The target was the ribosomal silencing factor RsfS from the Bacteroidota/Chlorobiota group: MKPRSSKTLAINIAKIASEKLASTILILELKNVESAPADYFVICSTHSQPQTKSVFDEIYYQIKNLGITLPKIEGLDSLDWILLDYFDVVVHVMTEEARNFYKLEKLWSDAKFFTLDEENKPISFKRENLKKMFSAPTV

The starting binder was a 117-residue nanobody, numbered sequentially along its chain: QVQLVESGGGLVQSGDSLRLSCTASGRTGRILIMGWYRQAPGKRRELVADILGERLTRYADSVKGRFTISRDNTKDTVYLQMNSLKPEDTAVYYCNAFVAKELEEYWGKGTQVTVSS

Predicted starting complex, target first:
């Protein structure tokens, strides 16, 4: 049950986000990106600040119950963008507005991209398809 | 509102070092990202480096290994240590801050860095 690798931890976190109905879930593998600060990013979108908190709470609770060292947390004061820093894996829970505004995926374009299929299994994702994932711009 | 004040720019010779600093002041929520962009005459503004939270740094390829970004959260201050400067590093360097609350982005007025050969 306890994740043995940063990849397994990232996938578990993505599954939890999916179970809490987060959308646009991406896993960025950064192991081969020069000077990257982590092995993986997990990025997901929410429709509201309350949903952001709900997704964060579930990730925090379930990962803690697996015996993983507690993450450093930022962003709880605003709920537009919560960061959970598990050191090797960094989790970004963002409202759609924050996701569209900052676009982390474009800034780490050298990463390998994965998403979850319909059975919550990781599958490769072509980064040229990033434009298809984002909704209309917010004002 | 947030005000960003840069300092540390100047005229130096190729191979020299400079350290830029930028302090944020005003009524802010959490400043999630602080960083540096630069713009040379006739060019678009480009990212140099930024830091998300306390440790998640990112660098442009052209400055990797030469520049180091760091942040002092107790002072809301970001630093850019620029070593081994080259003439192509000549630009106006702008401080940038992103406040996650209400998704607000702020820019400084910029500081000139000129590297002569």
């Amino acid at each position: 049950m306890k994740p043995r690798s940063s990849k397994t931890l990232a996938i578990n976190i993505a599954k939890i986000a999916s179970e809490k109905l987060a959308s646009t879930i991406l896993i960025l593998e950064l192991k081969n990106v020069e000077s990257a600060p982590a092995d993986y990013f997990v990025i997901c979108s929410t429709h509201s600040q309350p949903q952001t908190k709900s997704v964060f709470d579930e990730i925090y609770y379930q990962i803690k119950n697996l015996g993983i060292t507690l993450p450093k947390i930022e962003g709880l004061d605003s709920l537009d963008w919560i960061l959970l820093d598990y050191f090797d894996v960094v989790v970004h829970v963002m409202t759609e507005e924050a996701r569209n505004f900052y676009k982390l995926e474009k800034l780490w374009s050298d990463a390998k991209f994965f998403t979850l299929d319909e059975e919550n299994k990781p599958i490769s994702f072509k980064r040229e398809n990033l434009k298809k994932m984002f909704s209309a711009p917010t004002v | 509102q947030v005000q960003l004040v840069e300092s540390g720019g100047g005229l130096v010779q190729s191979g020299d070092s400079l350290r830029l600093s930028c302090t944020a002041s005003g009524r802010t929520g959490r400043i999630l990202i602080m960083g540096w962009y630069r713009q040379a005459p006739g060019k678009r503004r480009e990212l140099v480096a930024d830091i998300l939270g306390e440790r998640l740094t990112r660098y442009a390829d052209s400055v990797k290994g030469r520049f180091t970004i760091s942040r002092d959260n107790t002072k809301d201050t970001v630093y850019l240590q620029m070593n081994s400067l080259k003439p192509e590093d000549t630009a106006v360097y702008y401080c940038n801050a992103f406040v996650a609350k209400e998704l607000e982005e702020y820019w400084g007025k910029g500081t000139q860095v000129t590297v002569s050969s």

The site combined hydrophobic and charged surfaces. Binder CDR1 and CDR3 lay against the target's aromatic Trp81, Phe101 and Tyr102. CDR2 spanned target Pro37, Leu83, Val90, Leu107 and Trp108, and salt bridges from CDR1 and CDR2 reached target Lys72, Glu74 and Asp85. Structures and binding outcomes alike were computed, not measured.

Introducing leucine in place of binder Ile33 and asparagine in place of Arg55 made predicted binding far weaker. Ile33 had rested against target Trp81 and Tyr102. Arg55 had formed a salt bridge with target Asp85, lain against Phe87 and hydrogen-bonded to the backbones of Pro37 and Phe87. The variant could not be placed reliably. Short, neutral asparagine probably could not sustain that network, although leucine may also have contributed.

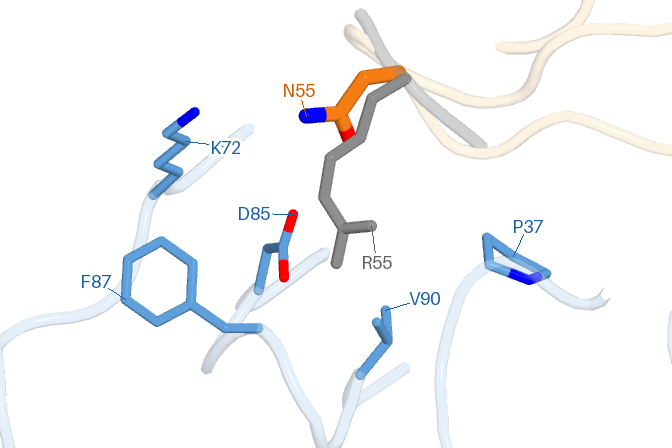
Asparagine (orange) in place of binder Arg55 (gray), with target residues including Pro37, Asp85 and Phe87 in blue. Each close-up shows one of several predicted models, with close polar atoms joined by dashes; only those that persist from model to model count as bonds in the text.

With valine in place of binder Ile33, binding was likely to be better, and this became the working design. Valine, one carbon smaller, kept the contact with target Tyr102 and gave up the one with Trp81. The position may have been crowded, though the contacts alone did not explain the gain.

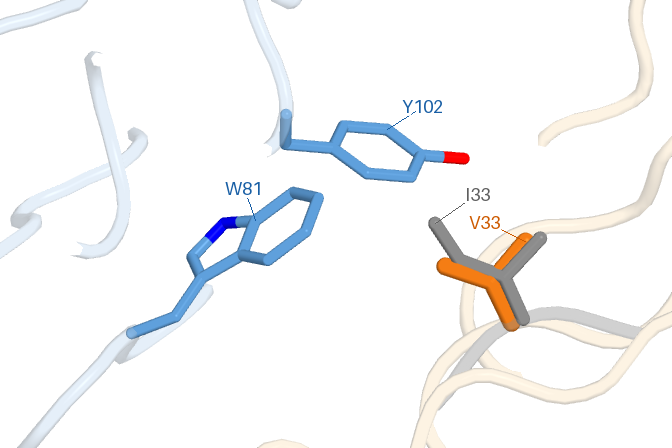
Valine in place of binder Ile33, beside target Trp81 and Tyr102.

The modelled interface with isoleucine in place of both binder Leu52 and Leu56 was about as good as that of the working design, which was retained. Position 52 kept target Trp81 but lost Leu83, while position 56 added target Phe41 to Pro37 and Val90. Binder Phe98 also reached target Tyr102. This hydrophobic surface seemed to tolerate different branching at the same size.

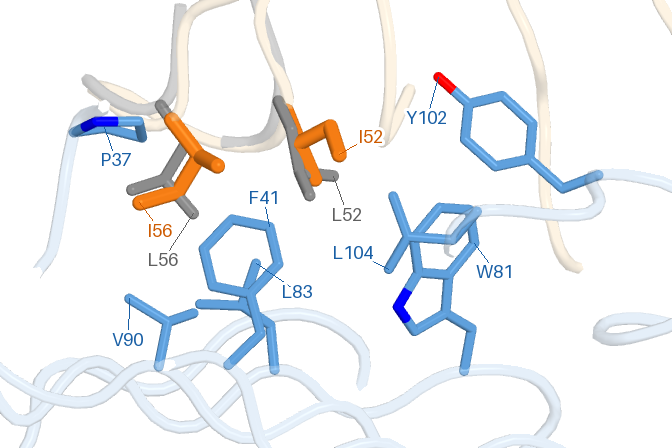
Isoleucine in place of binder Leu52 and Leu56, near target Pro37, Phe41, Trp81, Leu83 and Val90.

After glutamine was put in place of binder Glu54 and isoleucine in place of Arg55, predicted affinity fell sharply. No dependable bound arrangement emerged. The pair removed the charges behind neighboring salt bridges to target Lys72 and Asp85, a plausible cause, but their separate costs could not be told apart.

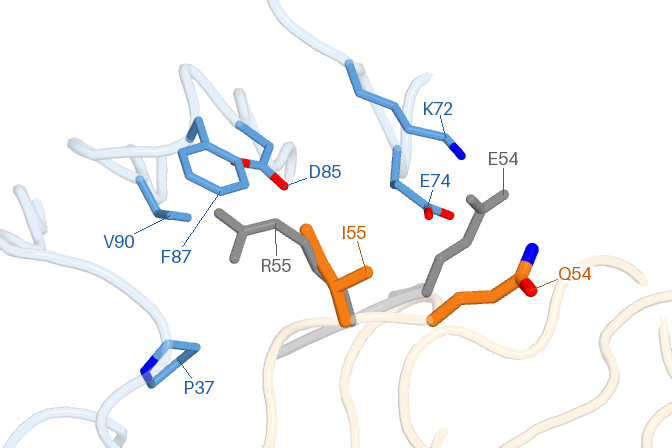
Glutamine in place of binder Glu54 and isoleucine in place of Arg55, overlaid on the earlier pose near target Lys72, Glu74 and Asp85.

In the variant with histidine in place of binder Arg30 and glycine in place of Leu103, predicted recognition was poorer than in the working design. Histidine exchanged the salt bridge to target Glu74 for a hydrogen bond. Glycine lost leucine's packing against target Glu97 and Ala98 and only grazed Phe101. Either change could have accounted for the decline.

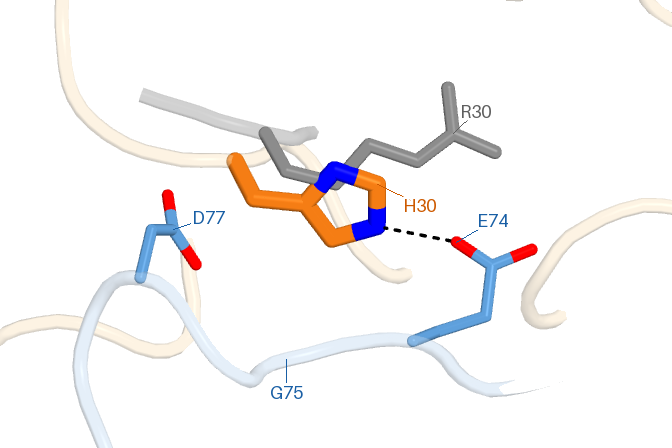
Histidine in place of binder Arg30, beside target Glu74, Gly75 and Asp77.

Introducing alanine in place of binder Thr57 and valine in place of Arg58 made little difference to expected binding, and neither was kept. Position 57 remained marginal, while valine met target Leu107 and Trp108 as arginine had. Binder framework residue Lys64 gained contact with target Glu34. Arg58 had probably contributed more through packing than through charge.

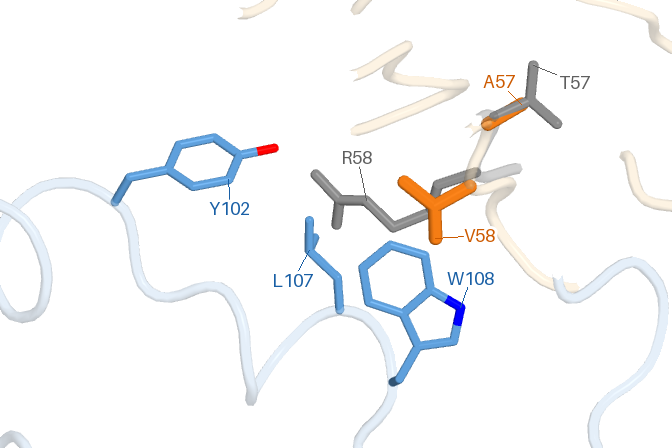
Alanine in place of binder Thr57 and valine in place of Arg58, near target Tyr102, Leu107 and Trp108.

With proline in place of binder Arg55, binding was likely to be far poorer. This replacement alone left the binder without a credible position on the target. Proline could offer neither the charge for target Asp85 nor arginine's hydrogen bonds, and its ring may also have distorted CDR2.

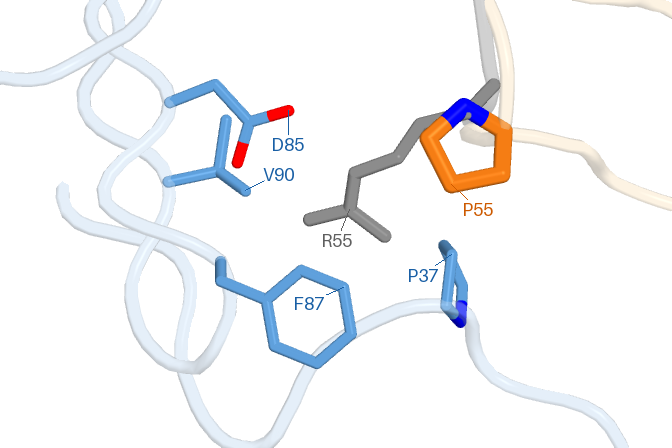
Proline in place of binder Arg55, overlaid on the earlier pose near target Pro37, Asp85 and Phe87.

The computed interface with lysine in place of binder Arg30 roughly matched that of the working design, so arginine stayed. Lysine preserved the salt bridge to target Glu74 and lay against that residue, although the backbone hydrogen bond to target Asp77 was lost. The two long, positive side chains appeared largely interchangeable here.

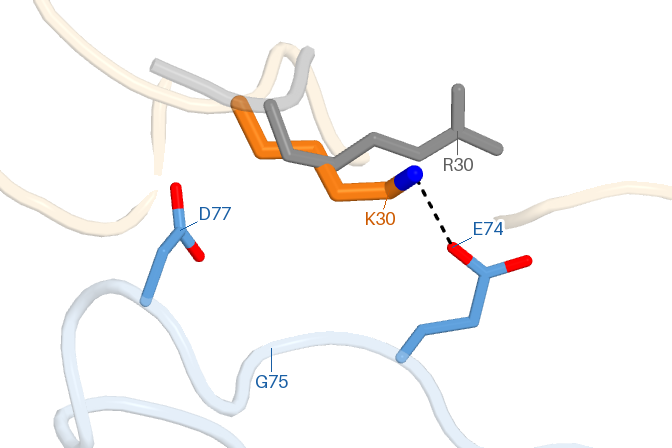
Lysine in place of binder Arg30, beside target Glu74, Gly75 and Asp77.

After leucine was put in place of binder Arg55 and asparagine in place of Arg58, the binder showed a large loss in predicted affinity. Its placement became uncertain. Leucine had no polar group for target Asp85 or the nearby backbone, and the result matched the earlier Arg55 variants. Polar asparagine may also have suited target Leu107 and Trp108 poorly.

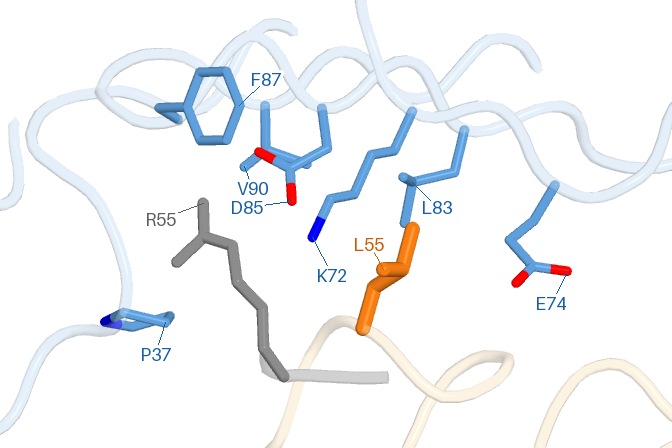
Leucine in place of binder Arg55, near target Pro37, Asp85 and Phe87.

In the variant with isoleucine in place of binder Arg58 and glycine in place of Lys101, modelled recognition was about equal, and the working design stood. Isoleucine still covered target Leu107 and Trp108, while glycine gave up most of the contact with target Ser78. Binder Lys64 engaged target Glu34, and binder Leu52 lost target Leu83. The Lys101 side chain seemed dispensable, unless gains elsewhere masked its loss.

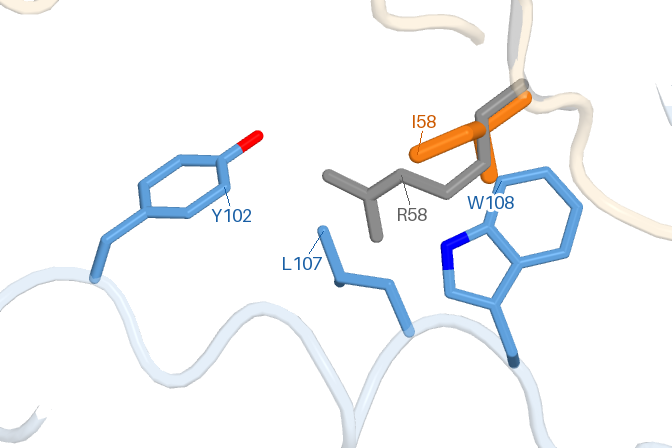
Isoleucine in place of binder Arg58, near target Tyr102, Leu107 and Trp108.

The predicted interface with tyrosine in place of binder Leu103 was worse than that of the working design. Tyrosine kept target Glu97 and Ala98, added Phe101 and hydrogen-bonded to Thr95, while binder Phe98 reached target Tyr102. These added contacts did not explain the decline, and leucine was retained.

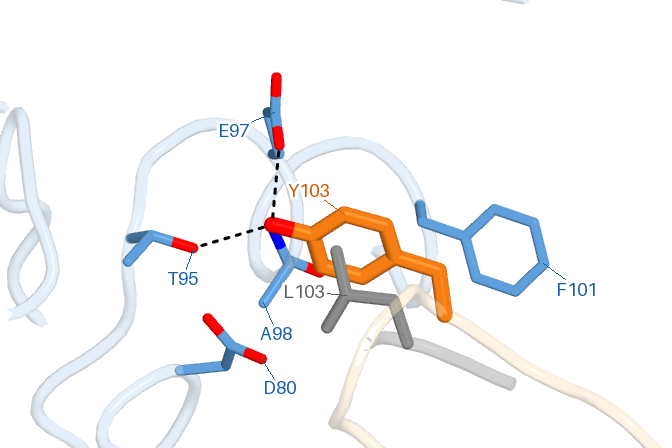
Tyrosine in place of binder Leu103, near target Thr95, Glu97, Ala98 and Phe101.

After alanine was put in place of binder Val33 and tyrosine in place of Arg58, predicted affinity rose greatly, and both entered the working design. Alanine still touched target Tyr102, and tyrosine lay against target Leu107 and Trp108. Binder Lys64 engaged target Glu34 and binder Phe98 met target Tyr102, but both contacts had appeared before without a gain. An aromatic ring may have suited the Trp108 patch, and alanine may have eased crowding further. Neither replacement was tested alone.

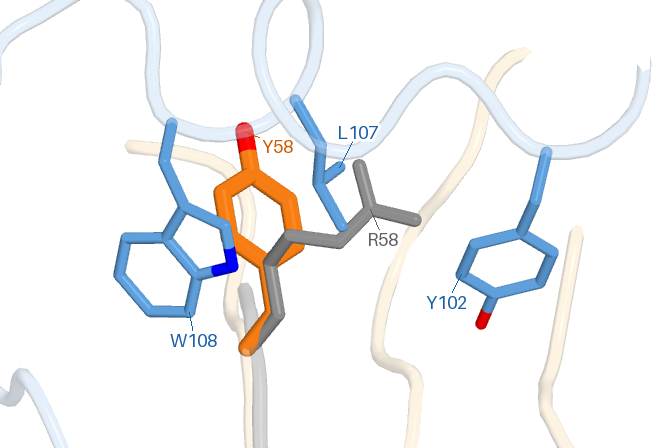
Tyrosine in place of binder Arg58, near target Tyr102, Leu107 and Trp108.

Introducing tryptophan in place of binder Leu56 and leucine in place of Phe98 made expected binding far weaker. No trustworthy complex was obtained. Leu56 had nestled among target Pro37, Leu83 and Val90, where tryptophan may have been too bulky. Binder Phe98 had contacted target Trp81, Phe101 and Tyr102, so losing its ring could also have been costly.

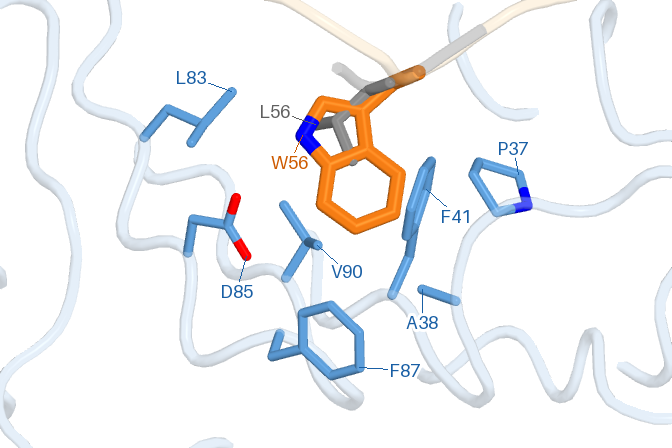
Tryptophan in place of binder Leu56, near target Pro37, Phe41, Leu83 and Val90.

With aspartate in place of binder Glu54, binding was likely to be much poorer. Glutamate had formed a salt bridge with target Lys72 despite the like charge of nearby Glu74. Aspartate held no consistent contact, the binder shifted, and its Lys64 lost the hydrogen bond to the backbone of target Glu34. Since the charge was unchanged, reach probably mattered.

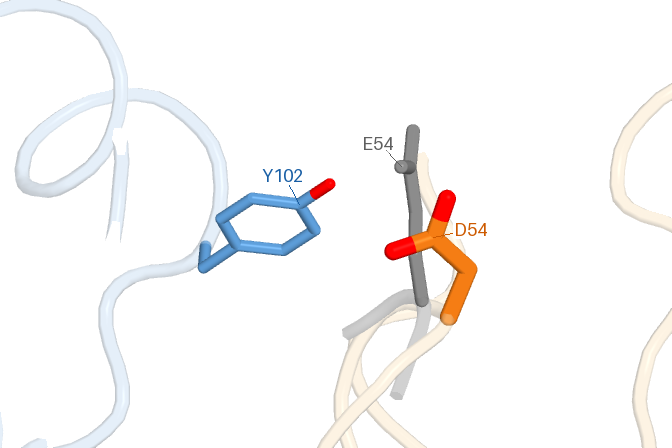
Aspartate in place of binder Glu54, with the earlier binder overlaid on the new pose and target Tyr102 shown.

In the variant with leucine in place of binder Gly53 and arginine in place of Lys101, computed recognition was far poorer. The binder had no well-defined position. Gly53 had just brushed target Glu74, and leucine may have lacked room or strained the CDR2 turn. Arginine near target Ser78 was the milder chemical change, but its effect was not isolated.

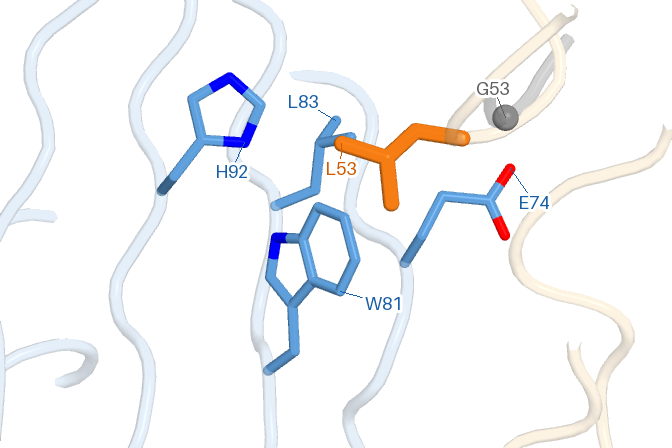
Leucine in place of binder Gly53, overlaid on the earlier pose near target Glu74, Trp81, Leu83 and His92.

Introducing glutamine in place of binder Arg30 and asparagine in place of Asp50 made predicted binding tighter, and both were kept. Glutamine traded the salt bridge for hydrogen bonds to target Glu74 and the Gly75 backbone, retaining its own backbone bond to target Asp77. Asparagine preserved the hydrogen bond to target Tyr102, and binder Leu103 gained target Phe101. The added hydrogen bonding may have helped, or a neutral amide may have been easier to bury at position 50.

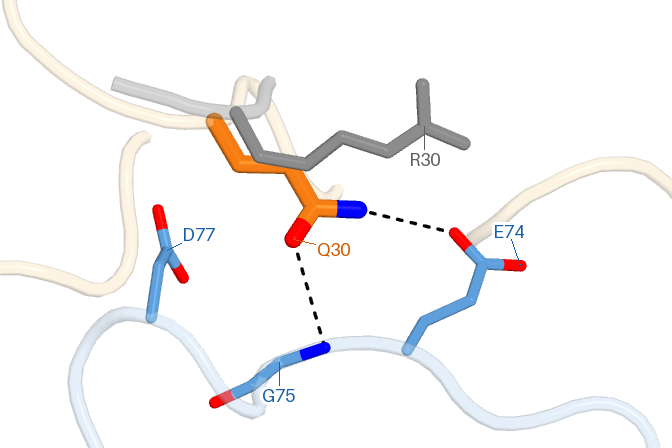
Glutamine in place of binder Arg30, beside target Glu74, Gly75 and Asp77.

That variant, carrying Gln30, Ala33, Asn50 and Tyr58, was the best overall and was predicted to bind far better than the start, with a confidently modelled interface: QVQLVESGGGLVQSGDSLRLSCTASGRTGQILAMGWYRQAPGKRRELVANILGERLTYYADSVKGRFTISRDNTKDTVYLQMNSLKPEDTAVYYCNAFVAKELEEYWGKGTQVTVSS

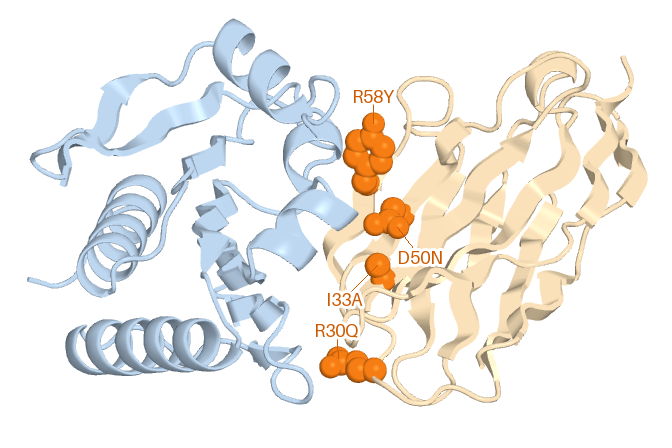
The final complex, with the target pale blue, the binder pale orange and the side chains that differ from the start as orange spheres.

The predictions favored a binder anchored through CDR2, with Arg55 facing target Asp85 and the nearby backbone, and Glu54 reaching target Lys72. Every variant that altered either fared far worse, although only proline at 55 and aspartate at 54 were tested alone. Binder positions 52 and 56 accepted leucine or isoleucine. Position 58 tolerated several side chains able to cover target Leu107 and Trp108, and did best as tyrosine paired with a small residue at 33 beside target Tyr102. Neutral amides at binder positions 30 and 50 were favored together.

The predictions also favored keeping binder Gly53, an aromatic Phe98 and a medium-sized hydrophobic Leu103. They argued against shortening Glu54, replacing Arg55 or putting tyrosine at 103. On the less certain evidence of paired replacements, they also discouraged added bulk at 53 or 56, loss of the ring at 98 and glycine at 103.